The target is a segment of human mucin-6 (MUC6), a gel-forming mucin of the stomach. Its binding site is a set of largely hydrophobic strands, bordered by loops that carry acidic and small residues.

Target sequence: GHCSLEGGSFVTTFDARPYRFHGTCTYILLQSPQLPEDGALMAVYDKSGVSHSETSLVAVVYLSRQDKIVISQDEVVTNNGEAKWLPYKTRNITVFRQTSTHLQMATSFGLELVVQLRPIFQAYVTVGPQFRGQTRGLCGNFNGDTTDDFTTSMGIAEGTASLFVDSWRAGNCPAALERETDPCS

The binder is a helical minibinder of 89 residues, starting from this sequence: DTLRKLARVLYWLATVLAWLAERAFEAGNFEEAFELAEYAGKLIEYAIRLAAEAIKEGDTDPETEELLKEAEKLAKEVERFIAKVAEEL

Predicted complex (target, then binder):
Amino acid sequence: GHCSLEGGSFVTTFDARPYRFHGTCTYILLQSPQLPEDGALMAVYDKSGVSHSETSLVAVVYLSRQDKIVISQDEVVTNNGEAKWLPYKTRNITVFRQTSTHLQMATSFGLELVVQLRPIFQAYVTVGPQFRGQTRGLCGNFNGDTTDDFTTSMGIAEGTASLFVDSWRAGNCPAALERETDPCS
Amino acid sequence: DTLRKLARVLYWLATVLAWLAERAFEAGNFEEAFELAEYAGKLIEYAIRLAAEAIKEGDTDPETEELLKEAEKLAKEVERFIAKVAEEL
Repeated sequence: GHCSLEGGSFVTTFDARPYRFHGTCTYILLQSPQLPEDGALMAVYDKSGVSHSETSLVAVVYLSRQDKIVISQDEVVTNNGEAKWLPYKTRNITVFRQTSTHLQMATSFGLELVVQLRPIFQAYVTVGPQFRGQTRGLCGNFNGDTTDDFTTSMGIAEGTASLFVDSWRAGNCPAALERETDPCS
Repeated sequence: DTLRKLARVLYWLATVLAWLAERAFEAGNFEEAFELAEYAGKLIEYAIRLAAEAIKEGDTDPETEELLKEAEKLAKEVERFIAKVAEEL
């Protein structure tokens, strides 16, 4: 399964459902019982300098009871808050520079994250087949059906991206701005 | 500026940890809530120190002062939350 975060605020789910949103918050991308130690993958979005209403991805965060990893354009930060030189390795996770412009987080539990640092900060999430039907968050539920990919944290399938995205906020943040009808404005 | 950028990353991590601590408290997992909140507090304190040091070293970017204010506000909120959780232990 593949989920992508591109072009500032475009998302394509594991079931290939595309959508766009604008928000300044941390959002849950992926939760699953297949992630050890209550693991979750999260995305941080912040205002971009292009327009007053546009936002873009600025960091990806992996959290579990054992691992706290933040990947941003300039820093990889771990459990104790220290910036780490790459490669960085724990028992189950390795973060390394894949190319001059891309970092990769590889895991033993079927999650792989590739982050493009330049020219635009983008993220690509890959999960193994054991995750099928067992994911929740902005990357959708990975059940082969795009009609219920906008399932909220309450388990309600929504028809609009904004209600879905707002339900996955991880913090006290303003509601996301909906841009479903005009992605160029 | 390296100090401001590291402080911002620590702030983001701390906000997520504080949010998780609140979820654990709501679920009745008070030991977990306490641990997450204390860790968030330590990261916030470090972020405050880095942001303040960046200003002392001559960082004039208004984002750095805004970050310091946001981090100080979050630190107070986390302190209050830790005290609340401790009453349940």

Nothing here is assayed: the structures and all effects on binding are model predictions.

At the start, binder helix 1 supplies most of the interface. Its Val9 rests on target Val70, Leu10 on Gly81, Trp12 on Val44, Val58 and Ala59, and Leu13 on Leu63 and Val70. Further along, binder Val16 meets target Thr26, Met42 and Leu63, and binder Trp19 covers Ile28, Ala170 and Gly171. Binder Lys5 forms a salt bridge with target Asp74. From helix 2, Tyr39 lies against target Lys68 and Asn79 and hydrogen-bonds to the Asn80 backbone, while binder Glu32 sits near the like charge of target Asp38.

The first mutant combines V9F and L13W in helix 1, and predicted binding is much weaker. Both original side chains lie on target Val70, with Leu13 also reaching target Leu63. With the aromatic rings in their place, the binder cannot be placed reliably. This patch probably lacks room for so much bulk, though neither replacement is tested alone. The starting sequence remains the working design.

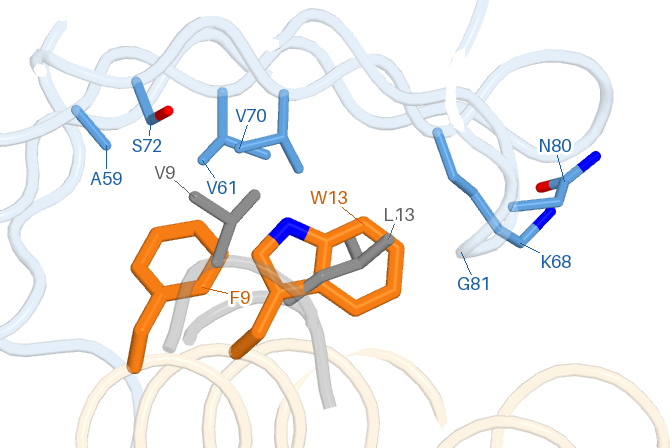
V9F and L13W beside target residues including Val61, Lys68, Val70 and Ser72, with old side chains in gray, new ones in orange and target residues in blue. Each close-up shows one of several predicted models, with close polar atoms joined by dashes; the text follows the consensus of the predictions, so the two can differ.

With L50R in helix 2, the modelled interface improves greatly. Neither leucine nor arginine holds a lasting contact with the target here. The binder shifts, however, so that its Arg8 gains a salt bridge with target Asp74 and its Val9 extends onto target Val76 and Thr78. The benefit therefore seems indirect, and the contacts do not show why the shift happens. L50R enters the working design.

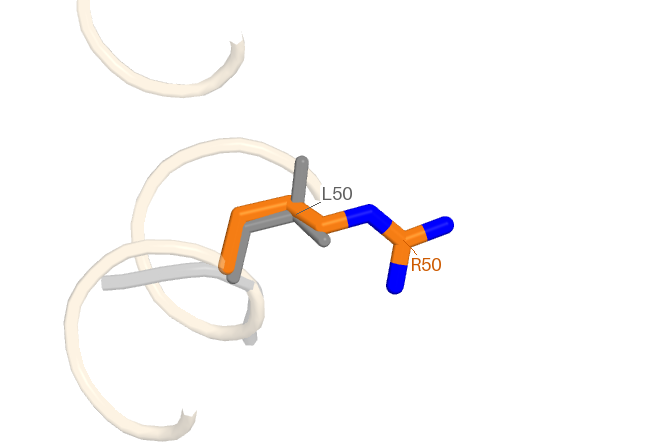
L50R, with no target residue near enough to be drawn.

L20E, in helix 1, gives a far poorer predicted binder. Leu20 only grazes target Leu63, yet the glutamate mutant has no dependable binding orientation. A carboxylate may be costly to strip of water beside this hydrophobic patch, or the leucine may support the binder's own fold. Leu20 stays.

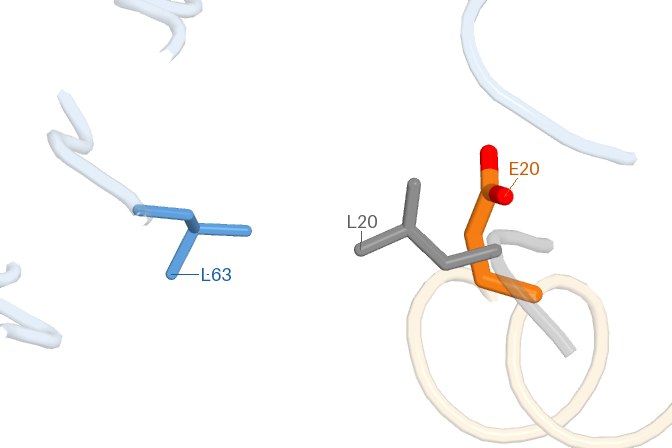
L20E next to target Leu63.

The next mutant pairs L20E with A52E in helix 2, and is far inferior to the working design by the score. Ala52 has no regular partner on the target, Leu20 has only its light touch on target Leu63, and the mutant's placement is uncertain. L20E alone already behaves this way, so the effect of A52E cannot be read. Neither is kept.

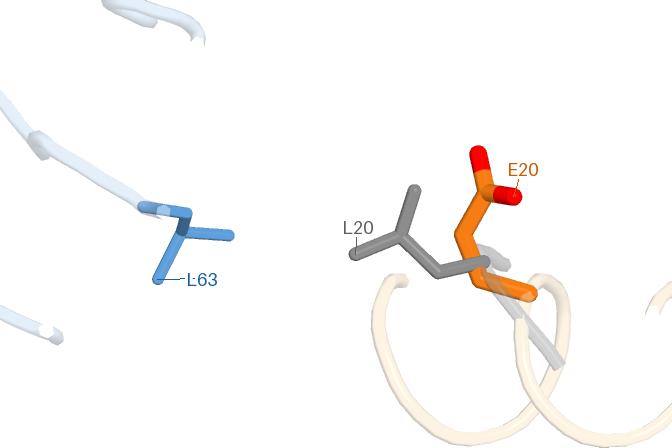
L20E, from the mutant that also carries A52E, with target Leu63.

Combining L20E with K42E in helix 2 is expected to reduce affinity sharply. Lys42 makes no persistent target contact, and once more no trustworthy complex emerges. Glutamate at binder position 20 is common to all three of these mutants and is the simplest explanation. The working design is unchanged.

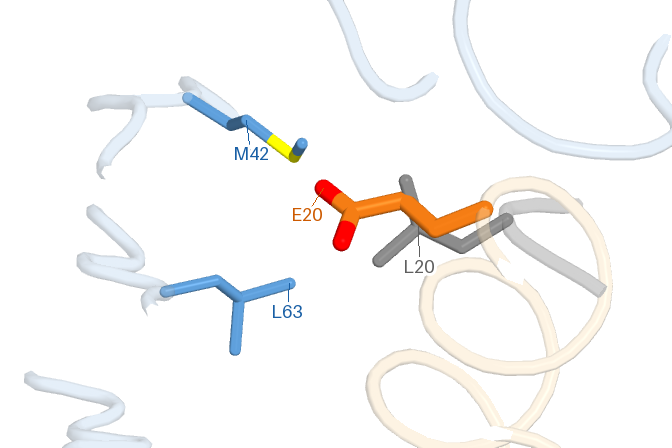
L20E, from the mutant that also carries K42E, with target Met42 and Leu63.

On replacement E32T in helix 2, the modelled interface deteriorates severely. In the working design Glu32 just brushes target Arg65, and with threonine the binder finds no convincing position. Loose attraction to the arginine may matter, or the β-branched threonine may unsettle the helix, but so faint a contact does not explain so large a loss. Glu32 is retained.

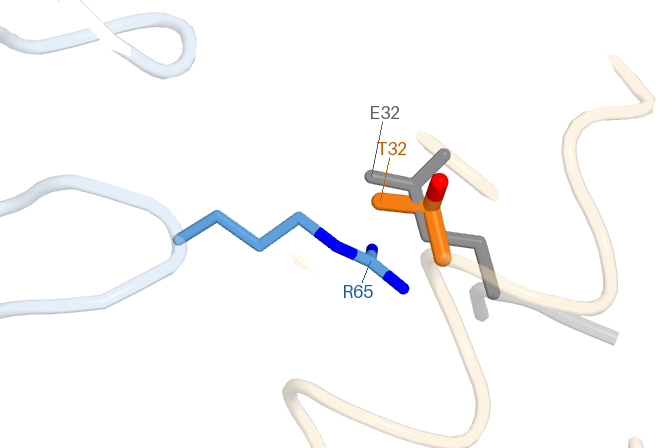
E32T near target Arg65.

A mutant with V9I in helix 1 and Y46E and R50L in helix 2 has much weaker predicted binding. Ile9 keeps target Val70 and Val76 but trades Thr78 for Ser72. Binder positions 46 and 50 have no stable target contact before or after. The larger isoleucine, the new negative charge and the reversal of L50R could each contribute, and their shares cannot be separated. All three are discarded.

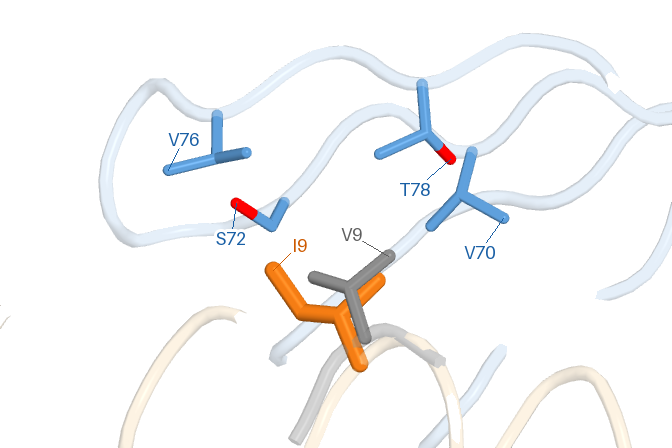
V9I among target Val70, Ser72, Val76 and Thr78.

Y46K and R49K in helix 2, together with E70K in helix 3, make a better predicted binder. Tyr46 does not engage the target, whereas Lys46 hydrogen-bonds to the backbone of target Gly81 and forms a salt bridge with Glu82. A long, flexible cation suits a loop that offers both a carbonyl and a carboxylate. Binder positions 49 and 70 remain without regular contacts, and binder Trp19 loses its packing against target Ile28. Lys46 is the likeliest source of the gain, although it is not isolated. All three replacements are carried forward.

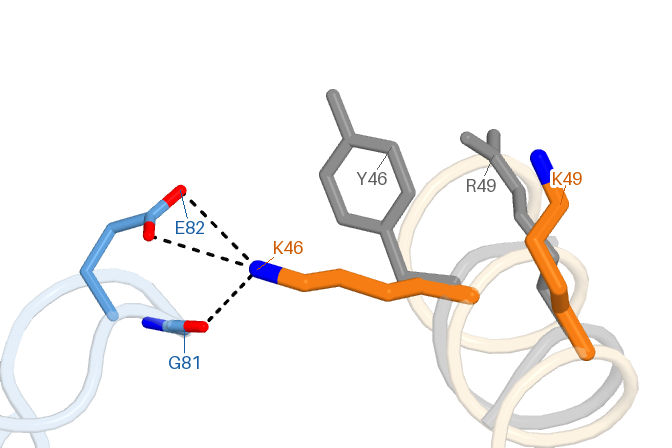
Y46K and R49K with target Gly81 and Glu82.

W19T, in helix 1, is expected to reduce affinity greatly. The tryptophan lies across target Ala170 and Gly171. Threonine hydrogen-bonds to the backbone of both but packs only against Ala170, and the binder moves. Its Arg8 switches from target Asp74 to Asp46, its Val9 leaves target Val70 and Val76 and picks up Glu75, and its Leu20 settles on target Leu63. The broad indole apparently holds helix 1 in register, and the new hydrogen bonds do not make up for it. Trp19 stays.

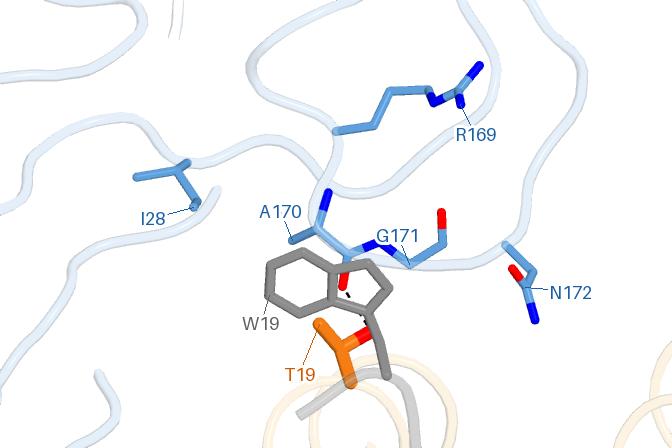
W19T with target Ile28 and the loop from Arg169 to Asn172.

The mutant with T2R in helix 1 and Y39E and K46R in helix 2 is about level with the working design by the score. Neither residue at position 2 holds on to the target, and Arg46 repeats the lysine's bonds to target Gly81 and Glu82. Glu39 still lies against target Lys68 but gives up the tyrosine's packing and backbone hydrogen bond with target Asn80. Those contacts may be dispensable, unless opposing effects cancel. The mutant is not adopted.

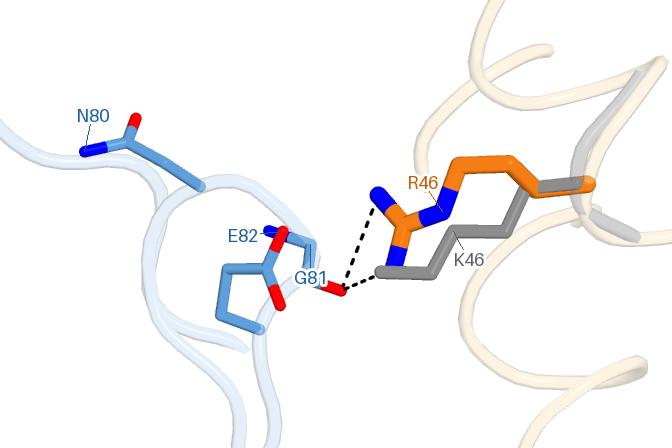
K46R beside target Asn80, Gly81 and Glu82.

A18M, in helix 1, leaves predicted binding essentially unchanged. Neither alanine nor methionine has a consistent target partner. Binder Trp19 regains target Ile28 without evident benefit, which suggests that this particular contact is minor. Ala18 remains.

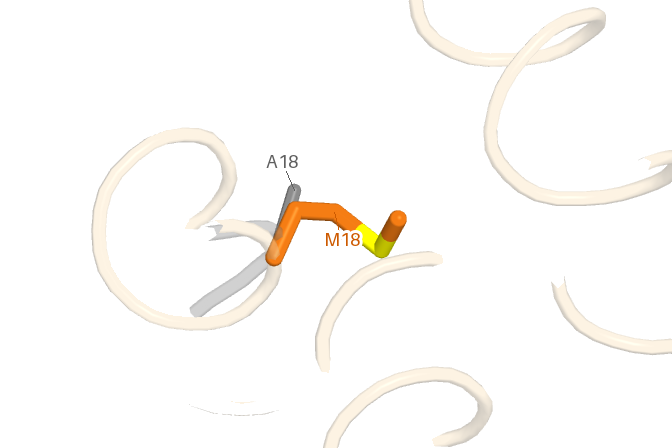
A18M, with no target residue within drawing distance.

With T2R and L6I in helix 1 and K46R in helix 2, the modelled interface holds steady. Arg2 now skims target Val76 and Ala83, and position 6 exchanges a glancing contact with target Thr78 for one with Val76. Arg46 again preserves the bonds to target Gly81 and Glu82, so either cation seems to serve. None of these replacements is kept.

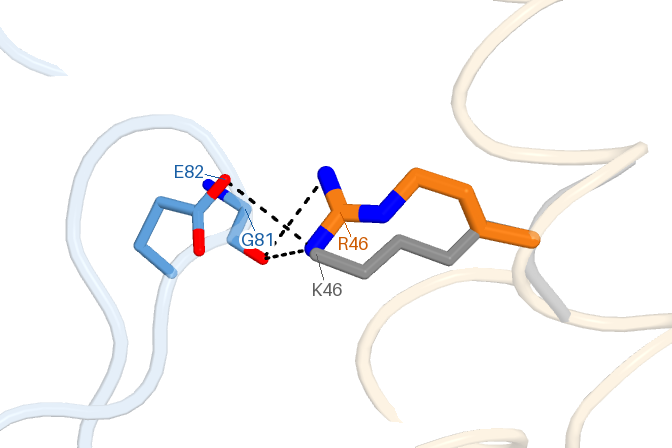
K46R facing target Gly81 and Glu82.

Y39E with R50L, both in helix 2, is expected to enhance affinity. Glu39 loses the tyrosine's contacts with target Asn80, but keeps the packing against target Lys68 and adds a salt bridge to it. Position 50 has no lasting target contact either way. The charge pair is a plausible cause, but Y39E is not isolated, and in the earlier mutant with T2R and K46R it brings neither a bridge nor a gain. Arg50, helpful when introduced, is evidently not needed in this setting. Both replacements join the working design.

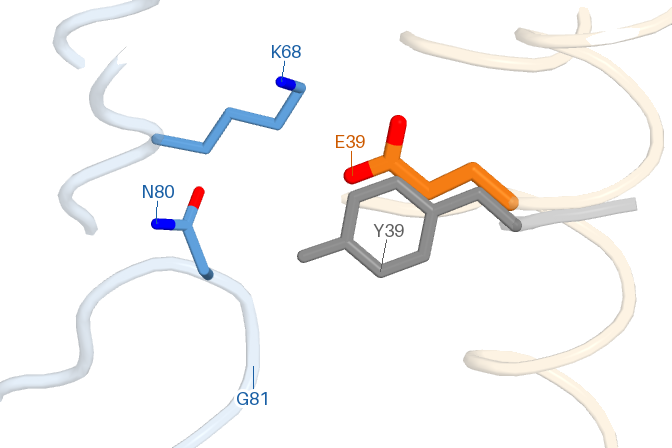
Y39E with target Lys68, Asn80 and Gly81.

L6I alone, in helix 1, gives a comparable predicted binder. Leucine lightly touches target Val76, Thr78 and Ala83, and isoleucine just reaches Val76 and Ala83. This edge of the interface seems indifferent to the choice between the two isomers. Leu6 stays.

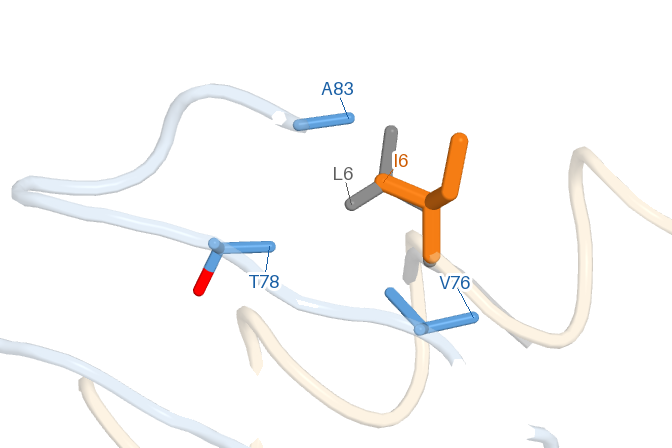
L6I near target Val76, Thr78 and Ala83.

The best design overall is the one produced by Y39E with R50L. It differs from the start by Y39E, Y46K, R49K and E70K, with position 50 back at leucine. Its predicted binding is much stronger than that of the starting design, and its interface is modelled with confidence.

Final sequence: DTLRKLARVLYWLATVLAWLAERAFEAGNFEEAFELAEEAGKLIEKAIKLAAEAIKEGDTDPETEELLKKAEKLAKEVERFIAKVAEEL

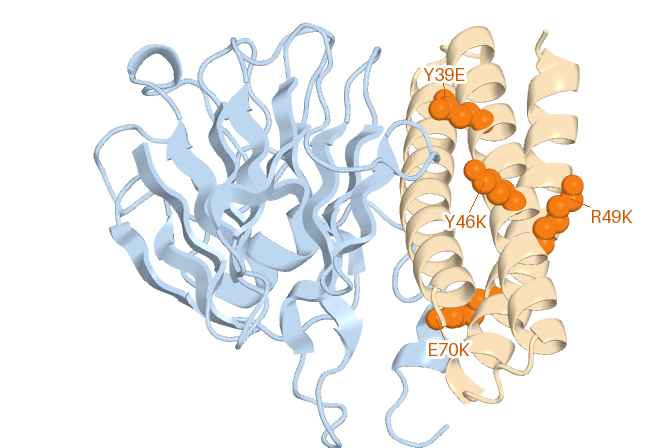
The whole final complex, with the target in pale blue, the binder in pale orange and the side chains that differ from the start as orange spheres.

Against this target, the predictions favor a hydrophobic helix face laid over the strands. On the binder, that means modest aliphatic side chains at Val9 and Leu13 over target Val70, supported by Leu10, Val16 and Leu17. It also means large rings at binder Trp12, against target Val44, Val58 and Ala59, and at binder Trp19, against target Ala170 and Gly171. The case for positions 10, 12, 16 and 17 rests on modelled contacts alone, as does that for binder Lys5 beside target Asp74.

Around this core, the predictions favor complementary charges on helix 2: lysine or arginine at position 46 for target Gly81 and Glu82, and glutamate at position 39 when it can pair with target Lys68. They disfavor aromatic bulk at binder positions 9 and 13 together, glutamate at position 20, and threonine in place of Trp19 or Glu32. Leu20 and Glu32 also show that a residue with very little target contact can still matter greatly to predicted binding.